Side-chain replacements in a minibinder against a CdiA-CT RNase A domain

The target is a bacterial CdiA-CT RNase A domain-containing protein from an Acidobacteriota bacterium.

Target sequence: MWRRPLRAARATSRLGLVVIALVATLGGCAEPPVYPAPAGAPAPHDLARDEALGGHTLARHVGRTEAELRARLTRERSLAAASTFSDRATAEQAVALALTAHHARIERWRRRGPHRPNLTLDQRAPSGVQWGTTLRRGDRRPRPASSARVVLRARGDGFYVLTAYPTEGS

Starting binder sequence: MAMGRLSRRGRRAVRRASRRLSPRRRRQFRALLRRARRLDRRGASFPEREAIFNEIQDLAHDNGLIKELNPFLLDISLY

Predicted complex (target, then binder):
Amino acid sequence: MWRRPLRAARATSRLGLVVIALVATLGGCAEPPVYPAPAGAPAPHDLARDEALGGHTLARHVGRTEAELRARLTRERSLAAASTFSDRATAEQAVALALTAHHARIERWRRRGPHRPNLTLDQRAPSGVQWGTTLRRGDRRPRPASSARVVLRARGDGFYVLTAYPTEGS
Amino acid sequence: MAMGRLSRRGRRAVRRASRRLSPRRRRQFRALLRRARRLDRRGASFPEREAIFNEIQDLAHDNGLIKELNPFLLDISLY
Repeated sequence: MWRRPLRAARATSRLGLVVIALVATLGGCAEPPVYPAPAGAPAPHDLARDEALGGHTLARHVGRTEAELRARLTRERSLAAASTFSDRATAEQAVALALTAHHARIERWRRRGPHRPNLTLDQRAPSGVQWGTTLRRGDRRPRPASSARVVLRARGDGFYVLTAYPTEGS
Repeated sequence: MAMGRLSRRGRRAVRRASRRLSPRRRRQFRALLRRARRLDRRGASFPEREAIFNEIQDLAHDNGLIKELNPFLLDISLY
């Protein structure tokens, strides 16, 4: 679930004039996105590349059901919350935004050499956008999550996304 | 607890990776696994558990075993 506000941009929603044009099914074969990327947004980050390097975003934090989040809390007694991005496109957009927004910090961290510790980035979604859900231990239902944590791990002079998951914003 | 509840795929991944390591690297890997189990049983701090996860992942990278170990790494992931 993503971006339930108010502006106009759903197949039936509040970005009406533009959305009417977007409802036309030109491709026919393509799975429609839950939300189109905002204008000027960075290109989505390919999380499958990170997964090949040992990242776990897609396997752990994308498209997980409420039952799967609950099962994780049952299995991992010390875990305070389990969370999921709504889908892969949402996760890749969230990560792309975080990497772009924190570019200077990432570059300073990269220059520290190949043995640098993991870098944790916290990124808010754009106003009115929900990136996923979080199930806290003890809660009956998942809560909306409109932020994300992205963890980078060094690999040589570069890095890969070790994990990313939605978090509750303040 | 992650170390005490590995999946079948995770246990298989550990066995396969162990067979592909040299005897010296296999001893190093087993020592890392023992340390991870101790830290997990003690409820060690997040930084301590993150450090041991990173060491295991480094060993996998250094030996070309990320793909083989990935099911295990997922089982013990902290996030």

All structures and outcomes here are computed predictions, untested by experiment.

Trial 1. The replacements E50Q and D58F are predicted to fall far short of the starting design. In the binder's third helix, E50 hydrogen-bonds to target N118 and D58 forms a salt bridge with target R153. Both negative charges disappear, phenylalanine cannot form that bridge, and no reliable bound structure emerges.

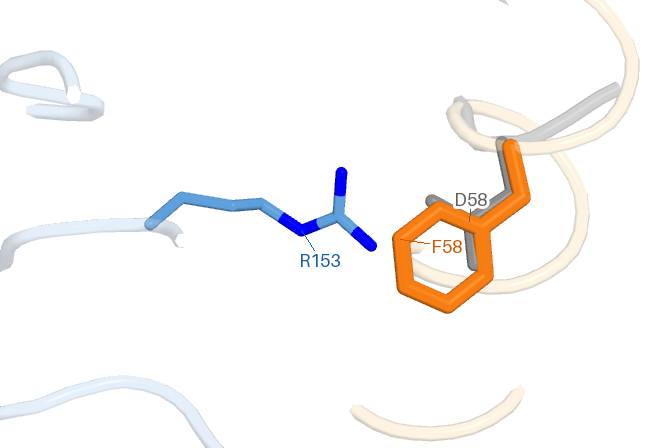
D58F near target R153, overlaid on the earlier pose, with the old side chain gray, the new one orange and target residues blue. In every panel, a dashed line is a polar contact in that particular model; only those that persist from model to model count as bonds in the text.

Trial 2. Predicted affinity after N54D and D58A turns out much lower. Binder N54 and D58, a helical turn apart, both engage target R153. Moving the negative charge from position 58 to 54 leaves the binding mode uncertain, perhaps because alanine offers the arginine no polar partner.

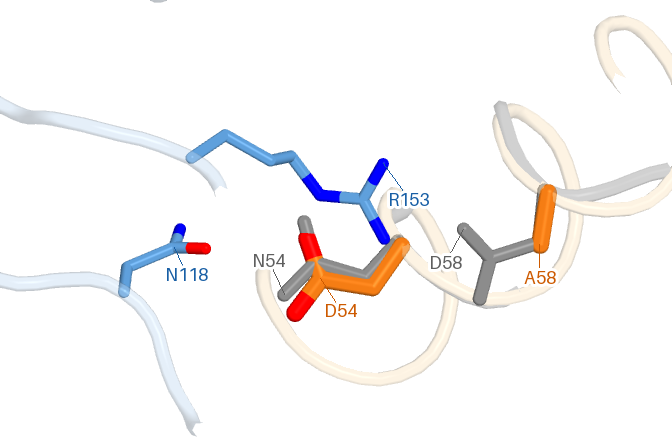
N54D and D58A near target N118 and R153, overlaid on the earlier pose.

Trial 3. The model suggests that E50Q with F53Y lowers affinity. Binder F53 rests against target L162, and tyrosine adds a polar hydroxyl to that nonpolar contact. The complex is too uncertain to show whether this or the loss of E50's charge matters more.

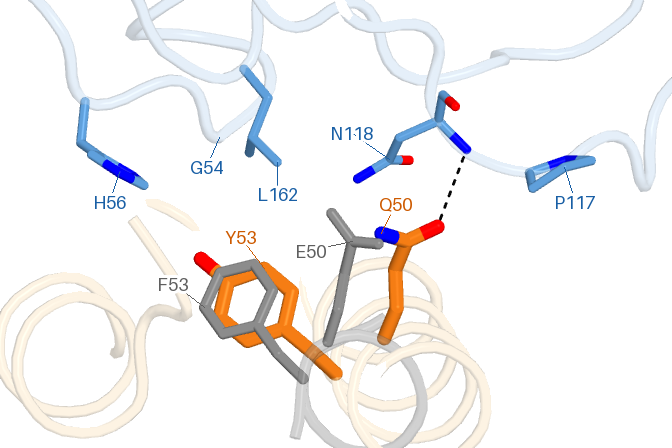
F53Y and E50Q with target G54, H56, P117, N118 and L162.

Trial 4. Q57W with Y79A is expected to impair binding severely. Binder Q57 hydrogen-bonds to target R153, Y160 and the G54 backbone, while the terminal Y79 lies against target V151, T163 and Y165. Tryptophan may crowd the first site, and alanine removes the ring from the second. No convincing complex results.

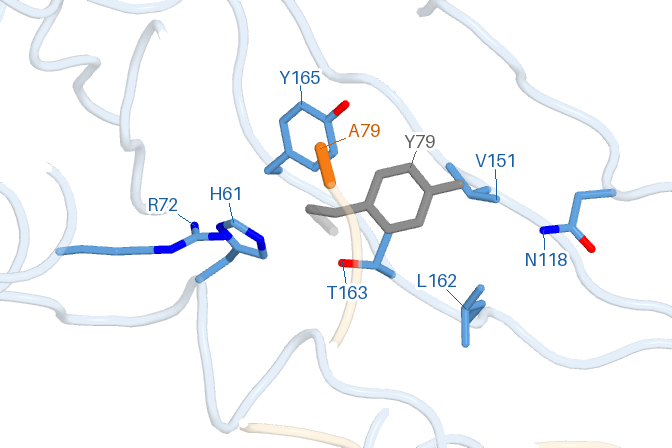
Y79A near target V151, T163 and Y165, overlaid on the earlier pose.

Trial 5. The pair E50L and L73A performs far worse in the prediction, which cannot place the binder reliably. Leucine cannot keep the side-chain hydrogen bond from E50 to target N118. Binder L73 has no lasting target contact, but it might support its own helix, the fourth.

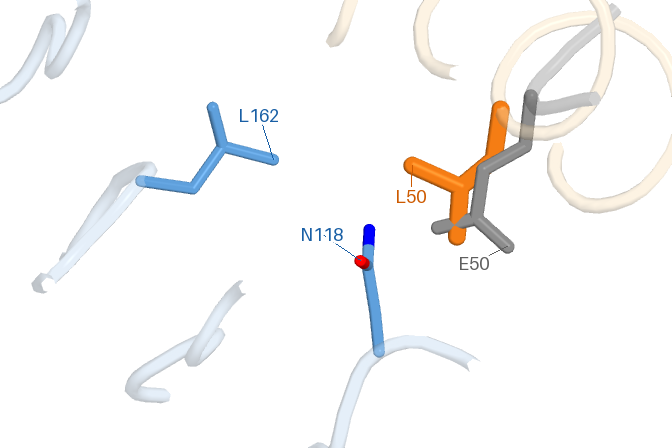
E50L with target N118 and L162.

Trial 6. With Q57W and S77L, computed affinity drops steeply and the binding mode is again unresolved. Binder S77, in the terminal loop, only grazes the target around H56 and R60. A second setback with W57 suggests that its ring is too bulky, although neither trial tests it alone.

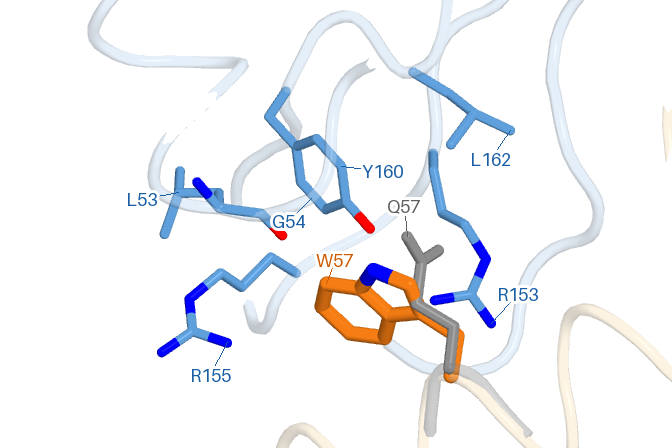
Q57W near target G54, R153, Y160 and L162, overlaid on the earlier pose.

Trial 7. According to the model, D58E and Y79D leave affinity far below that of the starting design, which is still the current lead. No dependable complex forms. E58 retains the charge that suits target R153, so the more drastic exchange of Y79's packing ring for a small acid is the likelier cause.

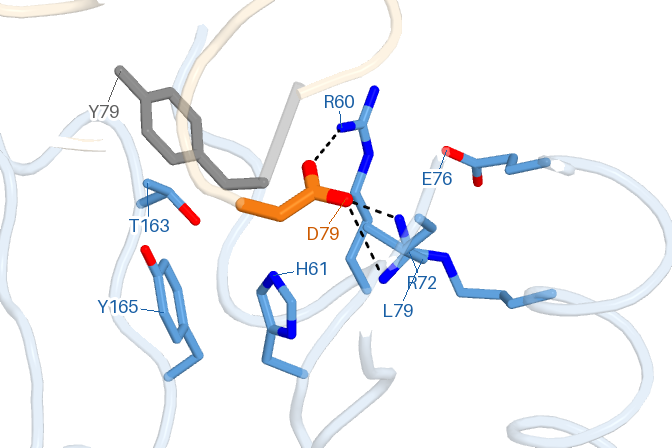
Y79D with target R60, H61, R72, T163 and Y165.

Trial 8. F53L with Q57M is predicted to improve binding, and this variant becomes the current lead. Binder L53 loses the old contact with target L162, but M57 now packs against that leucine and target G54 and R153. A flexible, nonpolar chain may suit this site better than glutamine's hydrogen bonds. Binder S77 also gains a hydrogen bond to target R60, while binder N54 stops packing against R153.

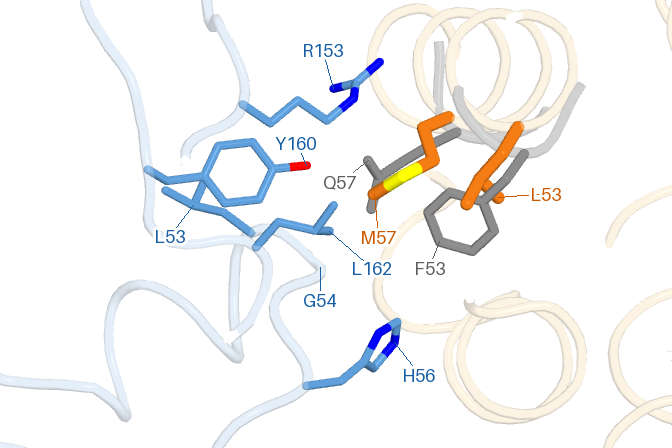
Q57M and F53L with target G54, R153, Y160 and L162.

Trial 9. The set P47A, N54D and I66V outperforms the current lead in the model and is carried forward. Binder D54 keeps its backbone hydrogen bond to target R153 and turns the side-chain bond into a salt bridge. Unlike in trial 2, D58 is still present, so both acids meet the arginine, a plausible source of the gain. Binder V66 preserves the packing on target L53, and position 47 makes no lasting contact before or after.

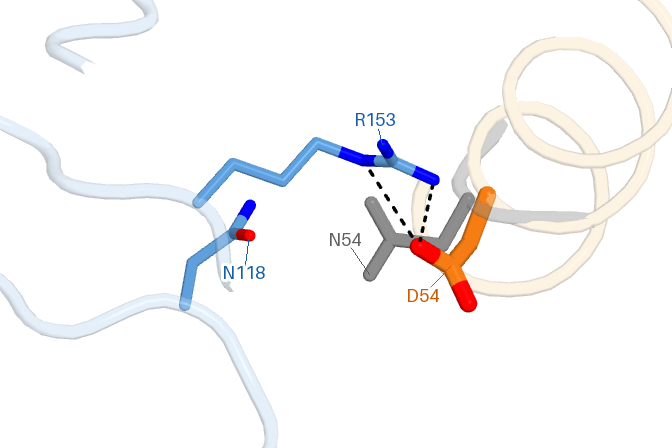
N54D with target N118 and R153.

Trial 10. Modelled affinity following R5Y and L74Q is lower. Binder Y5 still lies against target R75 but loses the hydrogen bonds R5 made there. Binder Q74 keeps its backbone bond to target R60 and its packing on H56 and A59, yet no longer packs against R60. These losses appear to outweigh new contacts from binder N70 and S77.

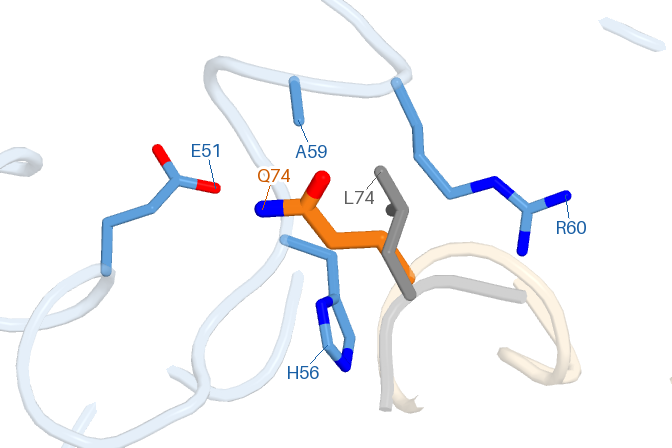
L74Q with target E51, H56, A59 and R60.

Trial 11. The prediction for D54E with V66I is weaker binding. Binder E54 keeps the salt bridge to target R153, packs against it and reaches target N118, but the backbone bond to R153 disappears. The longer acid may shift the helix slightly. Binder I66 packs on target L53, as valine does.

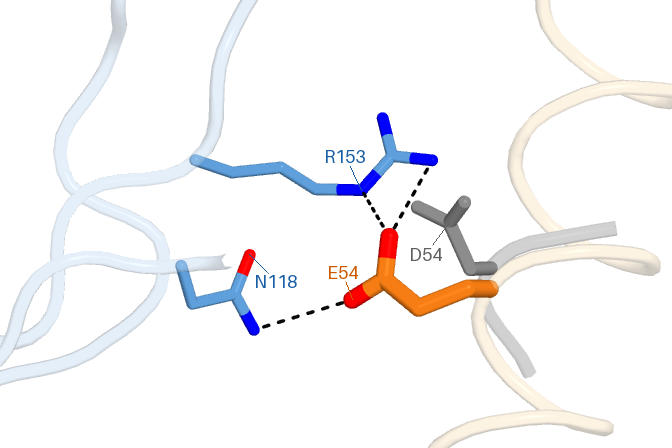
D54E with target N118 and R153.

Trial 12. D58M with L74I is expected to weaken binding greatly. Binder M58 gives up the salt bridge to target R153 and finds no other partner. Binder I74, branched closer to its backbone than leucine, retains target A59 and R60 but loses H56. Either loss could contribute.

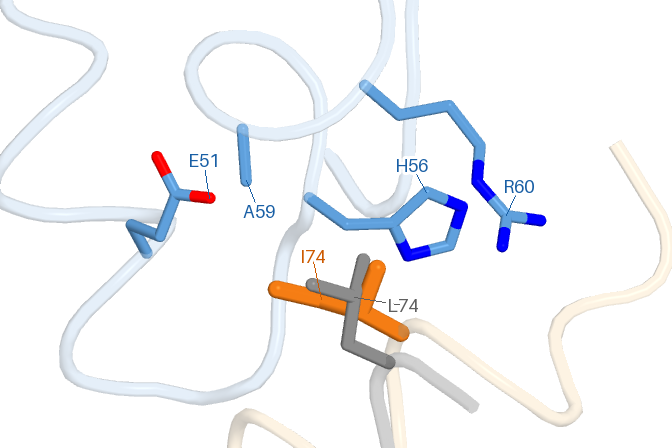
L74I with target E51, H56, A59 and R60.

Trial 13. Together, R20A, F29L and L53F are predicted to underperform the current lead. Binder F53 regains its packing on target L162, while positions 20 and 29, in the first two helices, have no steady target contact in either design. The contacts do not explain the decline; an effect on the binder's own fold is possible.

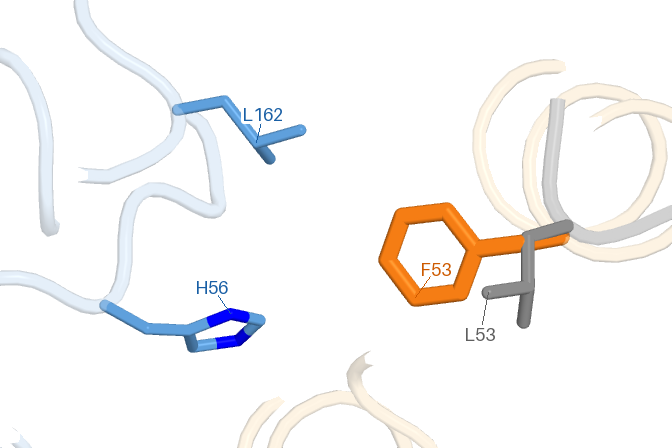
L53F with target H56 and L162.

Trial 14. After M57A, D58N and L74M, computed affinity is much lower and the binder has no reliable placement. Alanine removes the chain that packs on target R153, and asparagine removes a charge paired with it. Methionine also reshapes the contact with target H56, A59 and R60. Their separate effects are unknown.

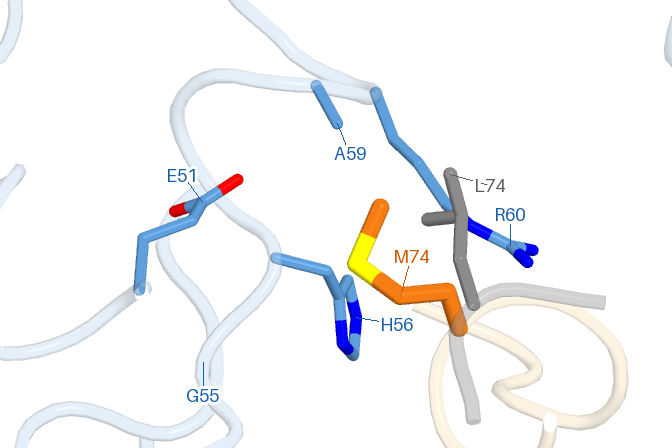
L74M with target E51, H56, A59 and R60.

Trial 15. The model suggests that D54E with L73M reduces affinity, despite added contacts from binder R49, H61 and S77. Binder M73 loses a faint touch on target H56. As in trial 11, E54 keeps the salt bridge and reaches target N118 but loses the backbone bond to target R153, strengthening the case for aspartate.

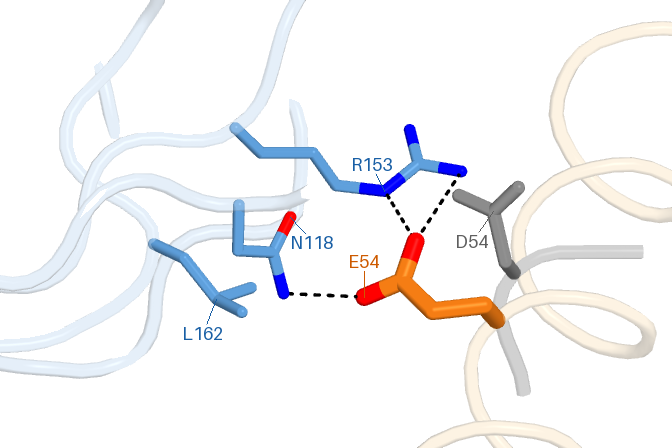
D54E with target N118, R153 and L162.

Trial 16. M3I with L78P is predicted to improve binding, giving a new current lead. Binder position 3 has no lasting contact either way, and P78 only brushes target R72 and L79. Elsewhere, binder M57 gains packing on target Y160, while binder N70 and S77 gain hydrogen bonds to the target's E51 backbone and H56, respectively. Proline may help indirectly by stiffening the terminal loop.

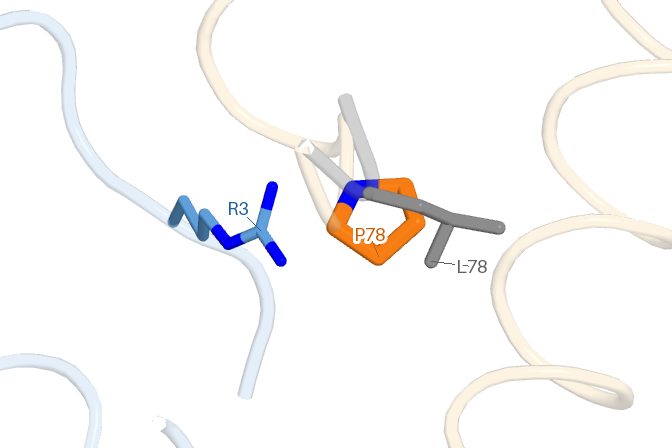
L78P with target R3.

Trial 17. The pair R5M and D58E roughly matches the current lead in the prediction and is not carried forward. Binder M5 loses the hydrogen bond to the target's R75 backbone, and E58 only skims target R153. Neither original contact seems indispensable here, perhaps because D54 still offers the arginine a salt bridge.

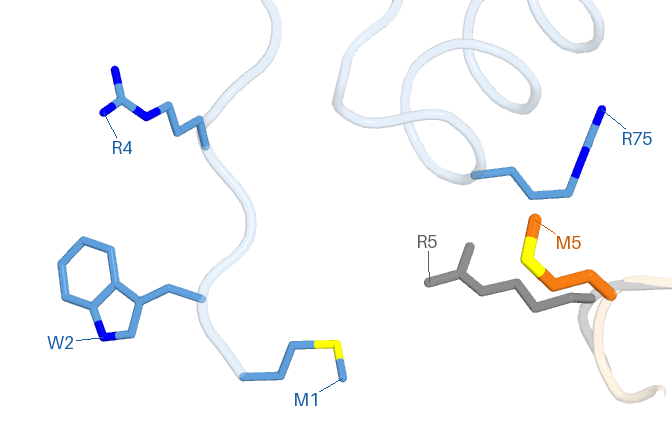
R5M with target M1, W2, R4 and R75.

The best design is that of trial 16, carrying M3I, P47A, F53L, N54D, Q57M, I66V and L78P. It is predicted to bind far better than the starting design, with a confidently modelled interface.

Final binder sequence: MAIGRLSRRGRRAVRRASRRLSPRRRRQFRALLRRARRLDRRGASFAEREAILDEIMDLAHDNGLVKELNPFLLDISPY

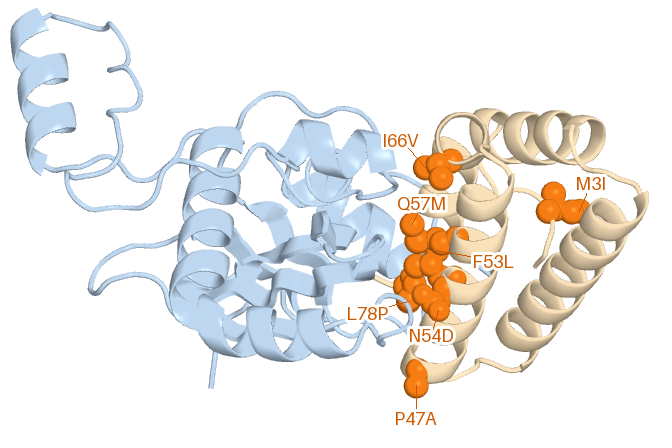
The final complex, with the target pale blue, the binder pale orange and side chains that differ from the start as orange spheres.

The predictions favor a binder that surrounds target R153 with aspartates at 54 and 58 and a methionine at 57, which also packs on target G54, Y160 and L162. They favor leucine at 74 against target H56, A59 and R60, tyrosine at 79 against target V151, L162 and T163, and a small aliphatic residue at 66 against target L53. Hydrogen bonds from binder H61, N70 and S77 complete the interface, and proline at 78 may steady the tail. Binder R5 appears more dispensable.

The predictions discourage uncharged residues at 58, glutamate at 54, tryptophan or alanine at 57, and replacing E50, L74 or Y79. Every trial combines replacements, so each of these preferences is an inference.